# Fitting a nanobody to the helices of FlgN

How does a binder cover a patch of leucines while accommodating the charged side chains around it? That was the problem posed by this helical site on the flagellar protein FlgN from Geobacter, since burying hydrocarbon is generally favorable and burying an unpaired charge is costly.

The target sequence: MDFSEQSKLASEAEALLRQLLEEALSLLKNFDTSTNDEFEETLRRREVILERFHALDRLMKCQQGDMSAKEWALLEDFRRSREDLIKKILETDSLVVALARDQLSVIKGDLATLVKGKNALHAYEGASLVRSRTLSDSA

The starting nanobody (VHH): QVQLVESGGGLVQSGDSLRLSCTASGRVSRIFAIGWYRQAPGKRRELVADIAVVDVINYADSVKGRFTISRDNTKDTVYLQMNSLKPEDTAVYYCNAVMMGNGPEYWGKGTQVTVSS

Predicted starting complex, target first:
Amino acid sequence: MDFSEQSKLASEAEALLRQLLEEALSLLKNFDTSTNDEFEETLRRREVILERFHALDRLMKCQQGDMSAKEWALLEDFRRSREDLIKKILETDSLVVALARDQLSVIKGDLATLVKGKNALHAYEGASLVRSRTLSDSA
Amino acid sequence: QVQLVESGGGLVQSGDSLRLSCTASGRVSRIFAIGWYRQAPGKRRELVADIAVVDVINYADSVKGRFTISRDNTKDTVYLQMNSLKPEDTAVYYCNAVMMGNGPEYWGKGTQVTVSS
């Protein structure tokens, strides 16, 4: 594979990573207003993009020819850009996970409150049944 | 809720440099993007530059190469370094913050920048 072909694959791989980053940033920005269907669609698109990226990565690694020092320097610039984009995607995903965890923590708190109220009602109901049975026995 | 306080505006001559600061307080961990807009008399407010999470930066075409936005997370402060100032850069510069999770936007009170010929 010559430099022209390598450069084309590298450019396509970078475009895919930029698309992933854009989608991750959009999810973070709009997290509270995303529907379940919109979130599932986003996850599905991510899987497709990642499959395409991995295919390009394999091609770039398996089919290398002789390159000049200048050509290697240009390909190294592409590699550094890909590494930077991947780092940004992972950091953005971590922020999305942090938002989701915060929302889950609020839900757990609400459920704990509901359970306390349910237990109090069961205790009241049990005490009422015992009192009713006691009066009946004394009669 | 976030409060934004600008500083660093003033009167300078064409070709000079000026550095604006915007300090954020409140729920700063939830800021998605923070940056600068400007409004000249009789014109619409326009984006100058912003910096989003993971240091994703955008500039207006009219300021590319002359202005640089940066962030100091230890001080919750965003800076706009304005070099090679022109009279057409004269405006009130406003700090703006956009929140994560489709939260509200916040605006500072603005700082005047005047560039004389």

All structures and binding outcomes here came from computation, not measurement. Numbering runs sequentially along each chain and follows no antibody scheme.

At the start, the binder's CDR1 placed F32 against target L25, L28 and K29, and paired R30 with target D102. CDR2 contributed three valines, while CDR3 combined side-chain packing with backbone hydrogen bonds. Each candidate was built from, and compared with, the parent sequence, meaning the best design up to that point.

## Candidate 1

M to D at position 100, in CDR3, was predicted to be deleterious. Methionine had rested against target L28 and L95, whereas aspartate met L28 and L99. A carboxylate among leucines probably lost water without gaining a polar partner.

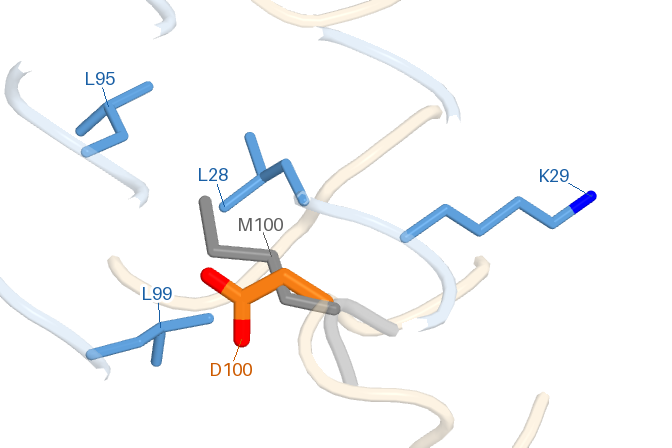
M to D at position 100, with the old side chain in gray, the new one in orange, and target L28, K29, L95 and L99 in blue. These views use one predicted model apiece and draw its polar contacts as dashes; a bond that most other predictions lack is treated as absent in the text.

## Candidate 2

M to I at position 100 was predicted to be neutral, so methionine stayed. Isoleucine kept target L28, but both it and binder V53 lost target L95, while binder R30 gained a salt bridge to target D32. Retained hydrophobic bulk, perhaps helped by that bridge, may have sufficed.

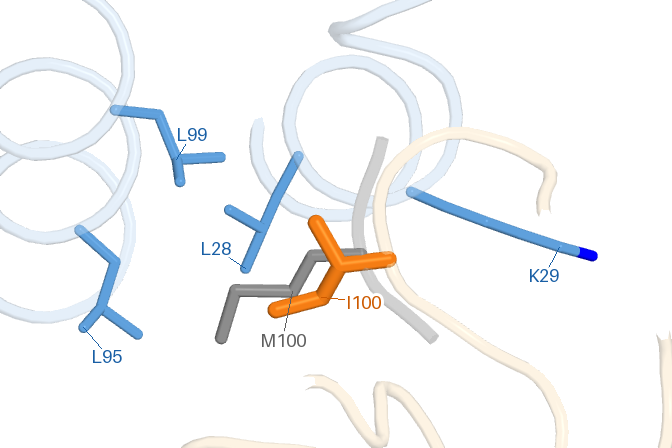
M to I at position 100, with target L28, K29, L95 and L99.

## Candidate 3

A to S at position 33 and N to T at position 102 together ranked higher, and both entered the parent sequence. Binder position 33, in CDR1, made no stable target contact before or after. In CDR3, threonine still touched target T33 but lacked asparagine's backbone hydrogen bond to target K29. These contacts did not explain the gain, and neither substitution could be credited alone.

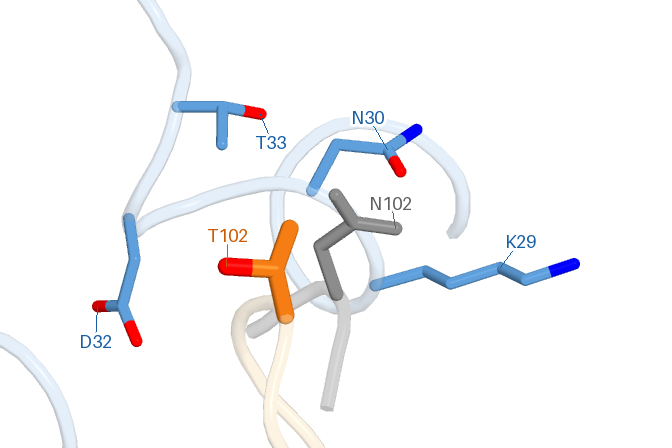
N to T at position 102, with target K29, N30, D32 and T33.

## Candidate 4

M to A at position 100 was predicted to impair binding. Alanine reached target L28 but not L95. Isoleucine had lost that same contact without penalty, so the likelier cause was alanine's much smaller hydrophobic surface.

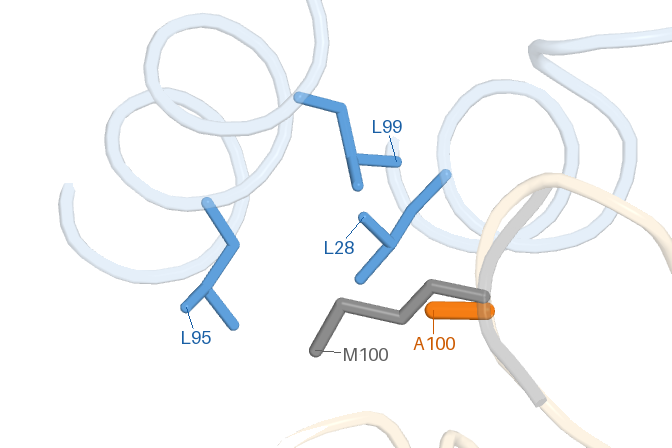
M to A at position 100, with target L28, L95 and L99.

## Candidate 5

F to L at position 32, combined with V to K at position 98, ranked lower. Leucine in CDR1 kept target L28 and K29 but no longer reached L25. Lysine in CDR3 gave up valine's faint contact with target K29, and binder M100 lost target L95. Either the missing ring or repulsion between the lysines could have contributed.

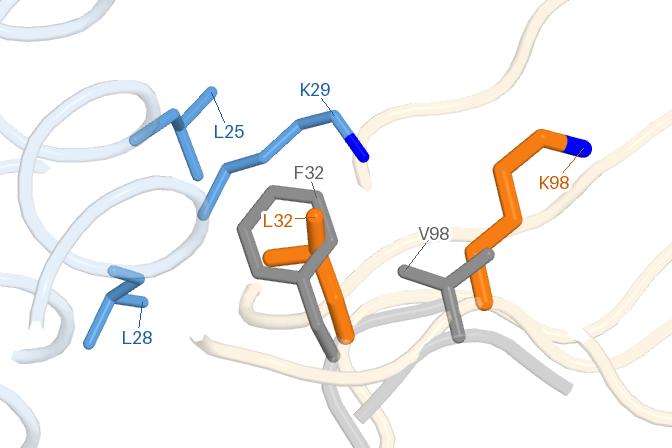
F to L at position 32 and V to K at position 98, with target L25, L28 and K29.

## Candidate 6

F to H at position 32 was predicted to be deleterious. Histidine stayed against target L28 and K29, and traded packing with L25 for a hydrogen bond to its backbone. Binder V56 also picked up target L21. Apparently these gains could not compensate for placing a smaller, more polar ring among the leucines.

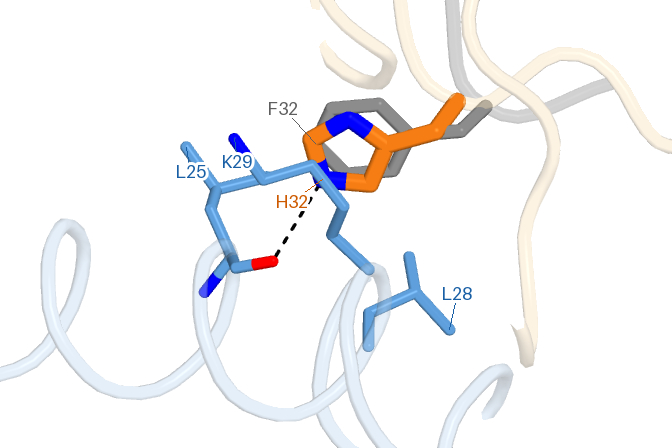
F to H at position 32, with target L25, L28 and K29.

## Candidate 7

With D to Y at position 55 and G to N at position 101, the candidate ranked far lower. In the parent sequence, D55 in CDR2 grazed target K88, and G101 in CDR3 hydrogen-bonded to the backbone of target L28, K29 and N30. The new complex could not be modelled reliably. Glycine may have allowed a loop shape that asparagine resisted, though the bulky tyrosine could also have been responsible.

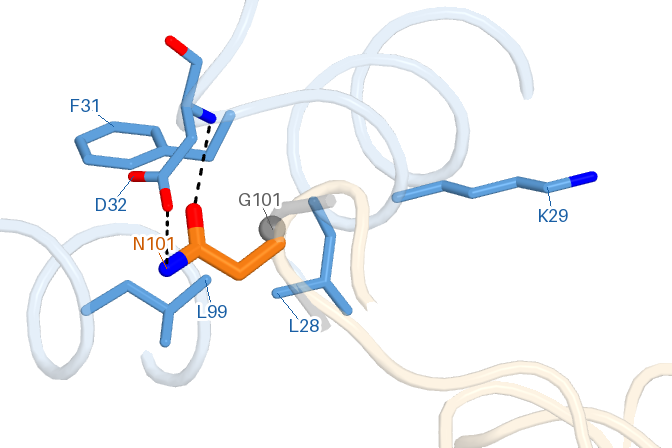
G to N at position 101, with target L28, K29, F31, D32 and L99.

## Candidate 8

F to N at position 32 and T to N at position 102 were predicted to impair binding severely. Phenylalanine had covered target L25, L28 and K29, and threonine had touched target T33, but the candidate's placement was too uncertain to assign new contacts. Because position 102 merely reverted to its starting residue, loss of the ring seemed the likelier cause, although it was not isolated.

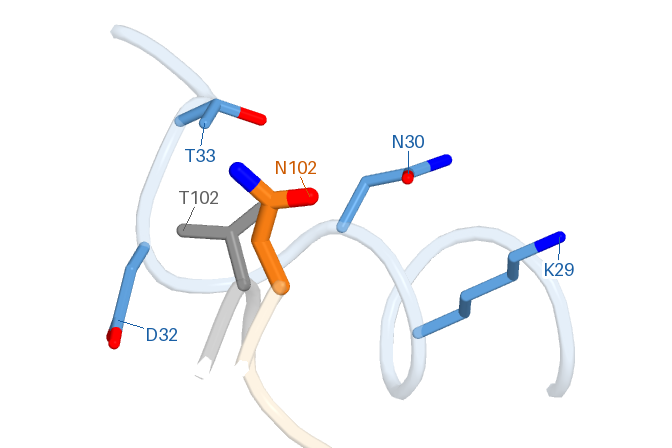
T to N at position 102, with target K29, N30, D32 and T33.

## Candidate 9

T to L at position 102 ranked lower. Leucine preserved the contact with target T33 and added both packing and a backbone hydrogen bond with target D32, so the contacts alone did not explain the drop. This polar edge of the site may have suited a small polar side chain better.

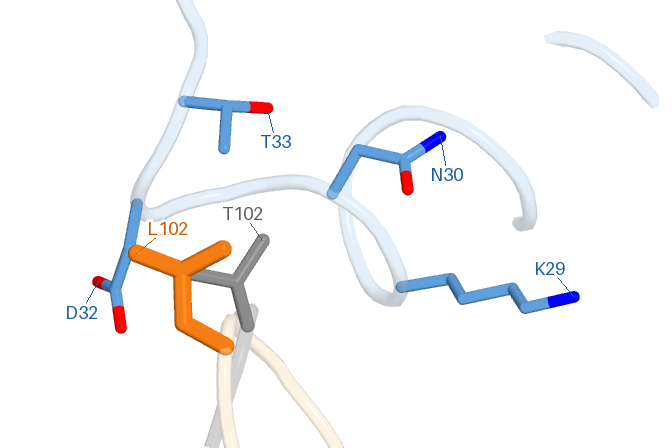
T to L at position 102, with target K29, N30, D32 and T33.

## Candidate 10

F to I at position 32 was predicted to be strongly deleterious. Where phenylalanine had lain across target L25, L28 and K29, isoleucine yielded no dependable binding geometry. This single substitution suggested that hydrophobicity was not enough: a side chain branched close to the backbone probably could not stand in for a flat ring.

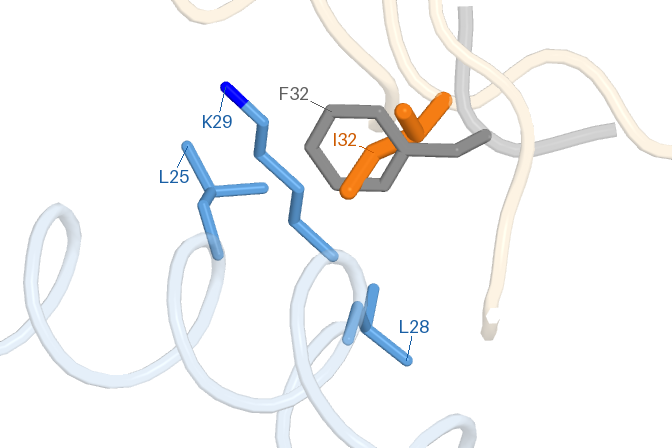
F to I at position 32, with target L25, L28 and K29.

## Candidate 11

V to Q at position 54, in CDR2, was predicted to impair binding. Valine had contacted target K88 and E91. Glutamine kept only K88, and neighboring binder V53 lost target L95. Even charged residues offer hydrocarbon stems, and the compact valine may have fitted these better.

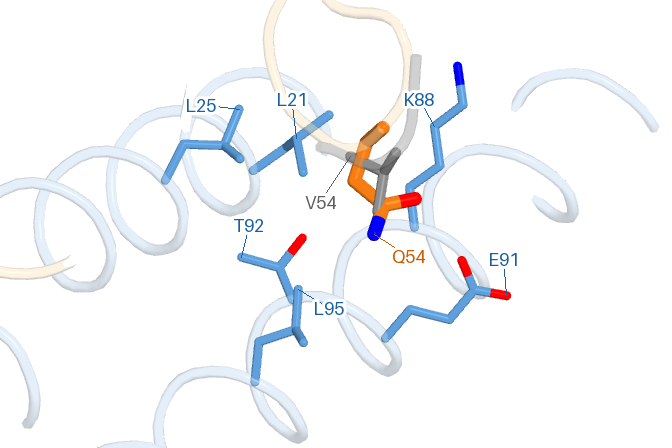
V to Q at position 54, with target L21, L25, K88, E91, T92 and L95.

## Candidate 12

The pairing of F to W at position 32 with V to W at position 54 ranked far lower. The original residues had engaged target L25, L28 and K29 on one side and K88 and E91 on the other, and no trustworthy arrangement emerged for their replacements. Crowding by either large indole ring was plausible, but their effects could not be separated.

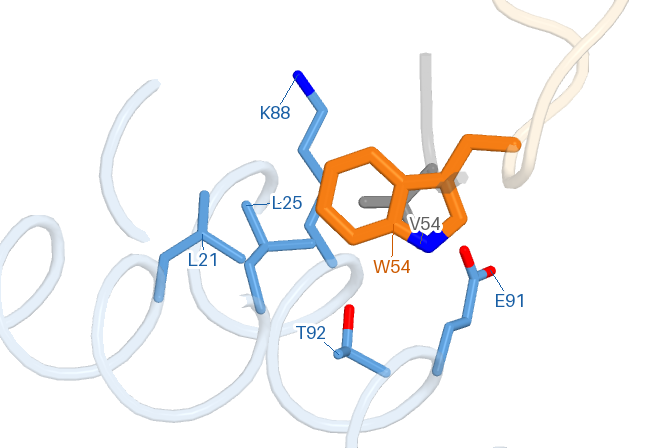
V to W at position 54, with target L21, L25, K88, E91 and T92.

## Candidate 13

A to T at position 52, in CDR2, was predicted to be beneficial and was carried forward. Alanine had made no lasting target contact, while threonine just brushed target L25. Along the same binder loop, D55 gained a backbone hydrogen bond to target K88 and V56 reached target L21, although V54 stopped packing against K88. The benefit may have come from a small repositioning of the loop.

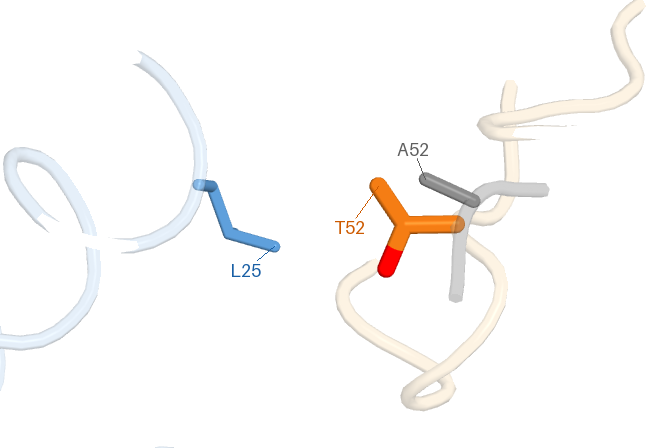
A to T at position 52, with target L25.

## Candidate 14

T to I at position 52, together with M to H at position 99, was predicted to be strongly deleterious. Isoleucine made fuller contact with target L25, while histidine in CDR3 lost methionine's glancing contact with target K29. Binder V54 regained target K88, but binder V56 and V98 lost target L21 and K29, respectively. Either substitution might have unsettled its loop, outweighing the added packing.

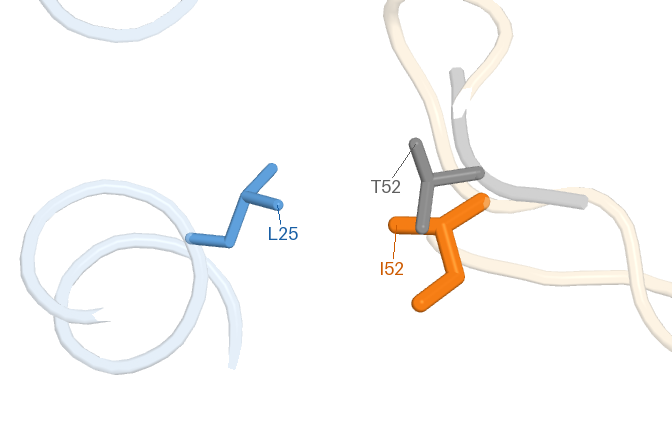
T to I at position 52, with target L25.

## Candidate 15

P to R at position 104, in CDR3, was predicted to improve binding and joined the parent sequence. Neither residue consistently touched the target. However, binder G103 gained a backbone hydrogen bond with target K29, while binder T102 lost target T33. Removing proline's constraint may have let the loop settle differently, though a longer-range effect of arginine's charge was also possible.

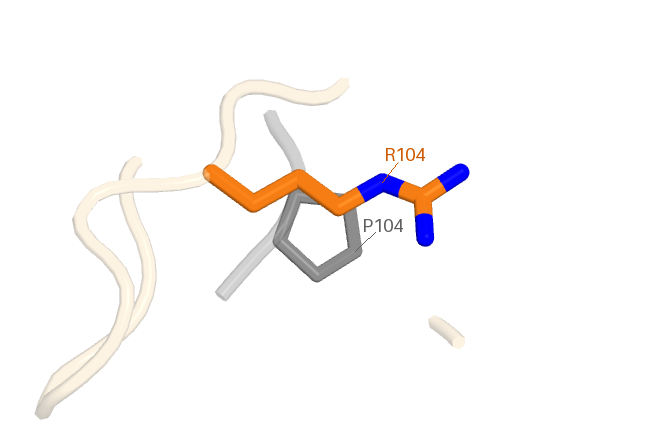
P to R at position 104, with no target residue near enough to be drawn.

## Candidate 16

R to K at position 30 and V to P at position 56 together ranked far lower. Lysine in CDR1 preserved the salt bridge to target D102 but lacked arginine's packing against target L99. Proline in CDR2 only skimmed target L25, where valine had packed, and binder V54 and D55 lost their backbone hydrogen bonds to target K88. Proline may have distorted CDR2, but lysine's share remained unknown.

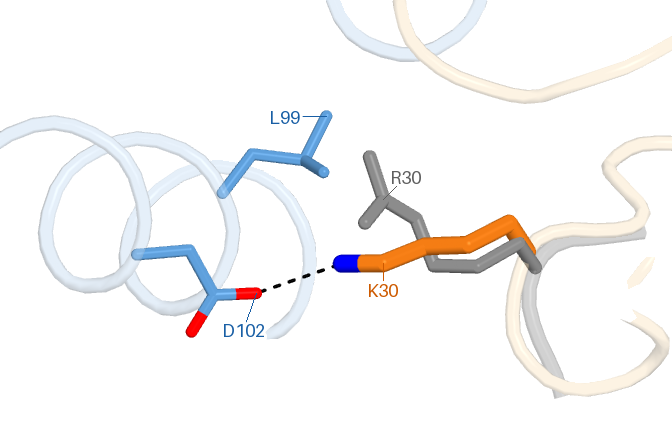
R to K at position 30, with target L99 and D102.

## Candidate 17

V to I at position 54 and G to Q at position 101 were predicted to impair binding greatly. Valine had touched target E91 and made a backbone hydrogen bond to target K88, while glycine had bonded to the backbone of target L28, K29, F31 and D32. The candidate could not be placed with confidence. That close backbone approach may have left no room for a side chain, although glycine was never replaced alone.

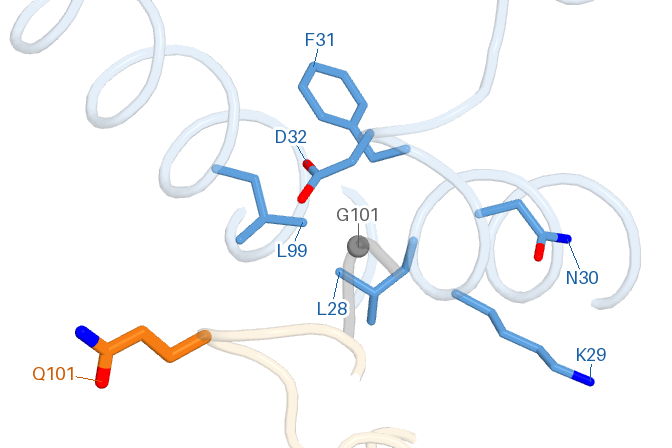
G to Q at position 101, laid onto the parent sequence's pose, with target L28, K29, N30, F31, D32 and L99.

## The resulting design and what the predictions favored

Candidate 15 was the best design overall, ranking far higher than the start, with a confidently predicted interface. It carried A to S at position 33, A to T at position 52, N to T at position 102 and P to R at position 104.

Its sequence: QVQLVESGGGLVQSGDSLRLSCTASGRVSRIFSIGWYRQAPGKRRELVADITVVDVINYADSVKGRFTISRDNTKDTVYLQMNSLKPEDTAVYYCNAVMMGTGREYWGKGTQVTVSS

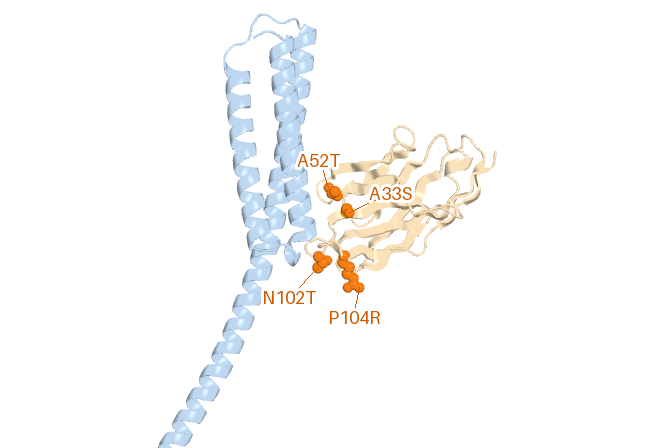
The final complex, with the target in pale blue, the binder in pale orange, and side chains that differ from the start as orange spheres.

The predictions favored nonpolar side chains over the target's leucines. On the binder, that meant phenylalanine at position 32, against target L25, L28 and K29, and methionine or isoleucine at position 100, beside target L28. Binder V53, V54, V56 and V98 completed the packing, and binder R30 both covered target L99 and paired with target D102. Of these last residues, only V54 was tested alone.

They also favored backbone hydrogen bonds, from binder V54 and D55 to target K88, and from binder G101 and G103 to the stretch around target K29. Every retained substitution lay beside these main contacts, which suggested refining the loops while preserving the residues that carried the interface.

The choices to avoid were histidine or isoleucine at binder position 32, aspartate or alanine at 100, glutamine at 54 and leucine at 102. Paired substitutions argued more tentatively against the other replacements tried at 32, added bulk at 54, proline at 56 and giving up glycine at 101.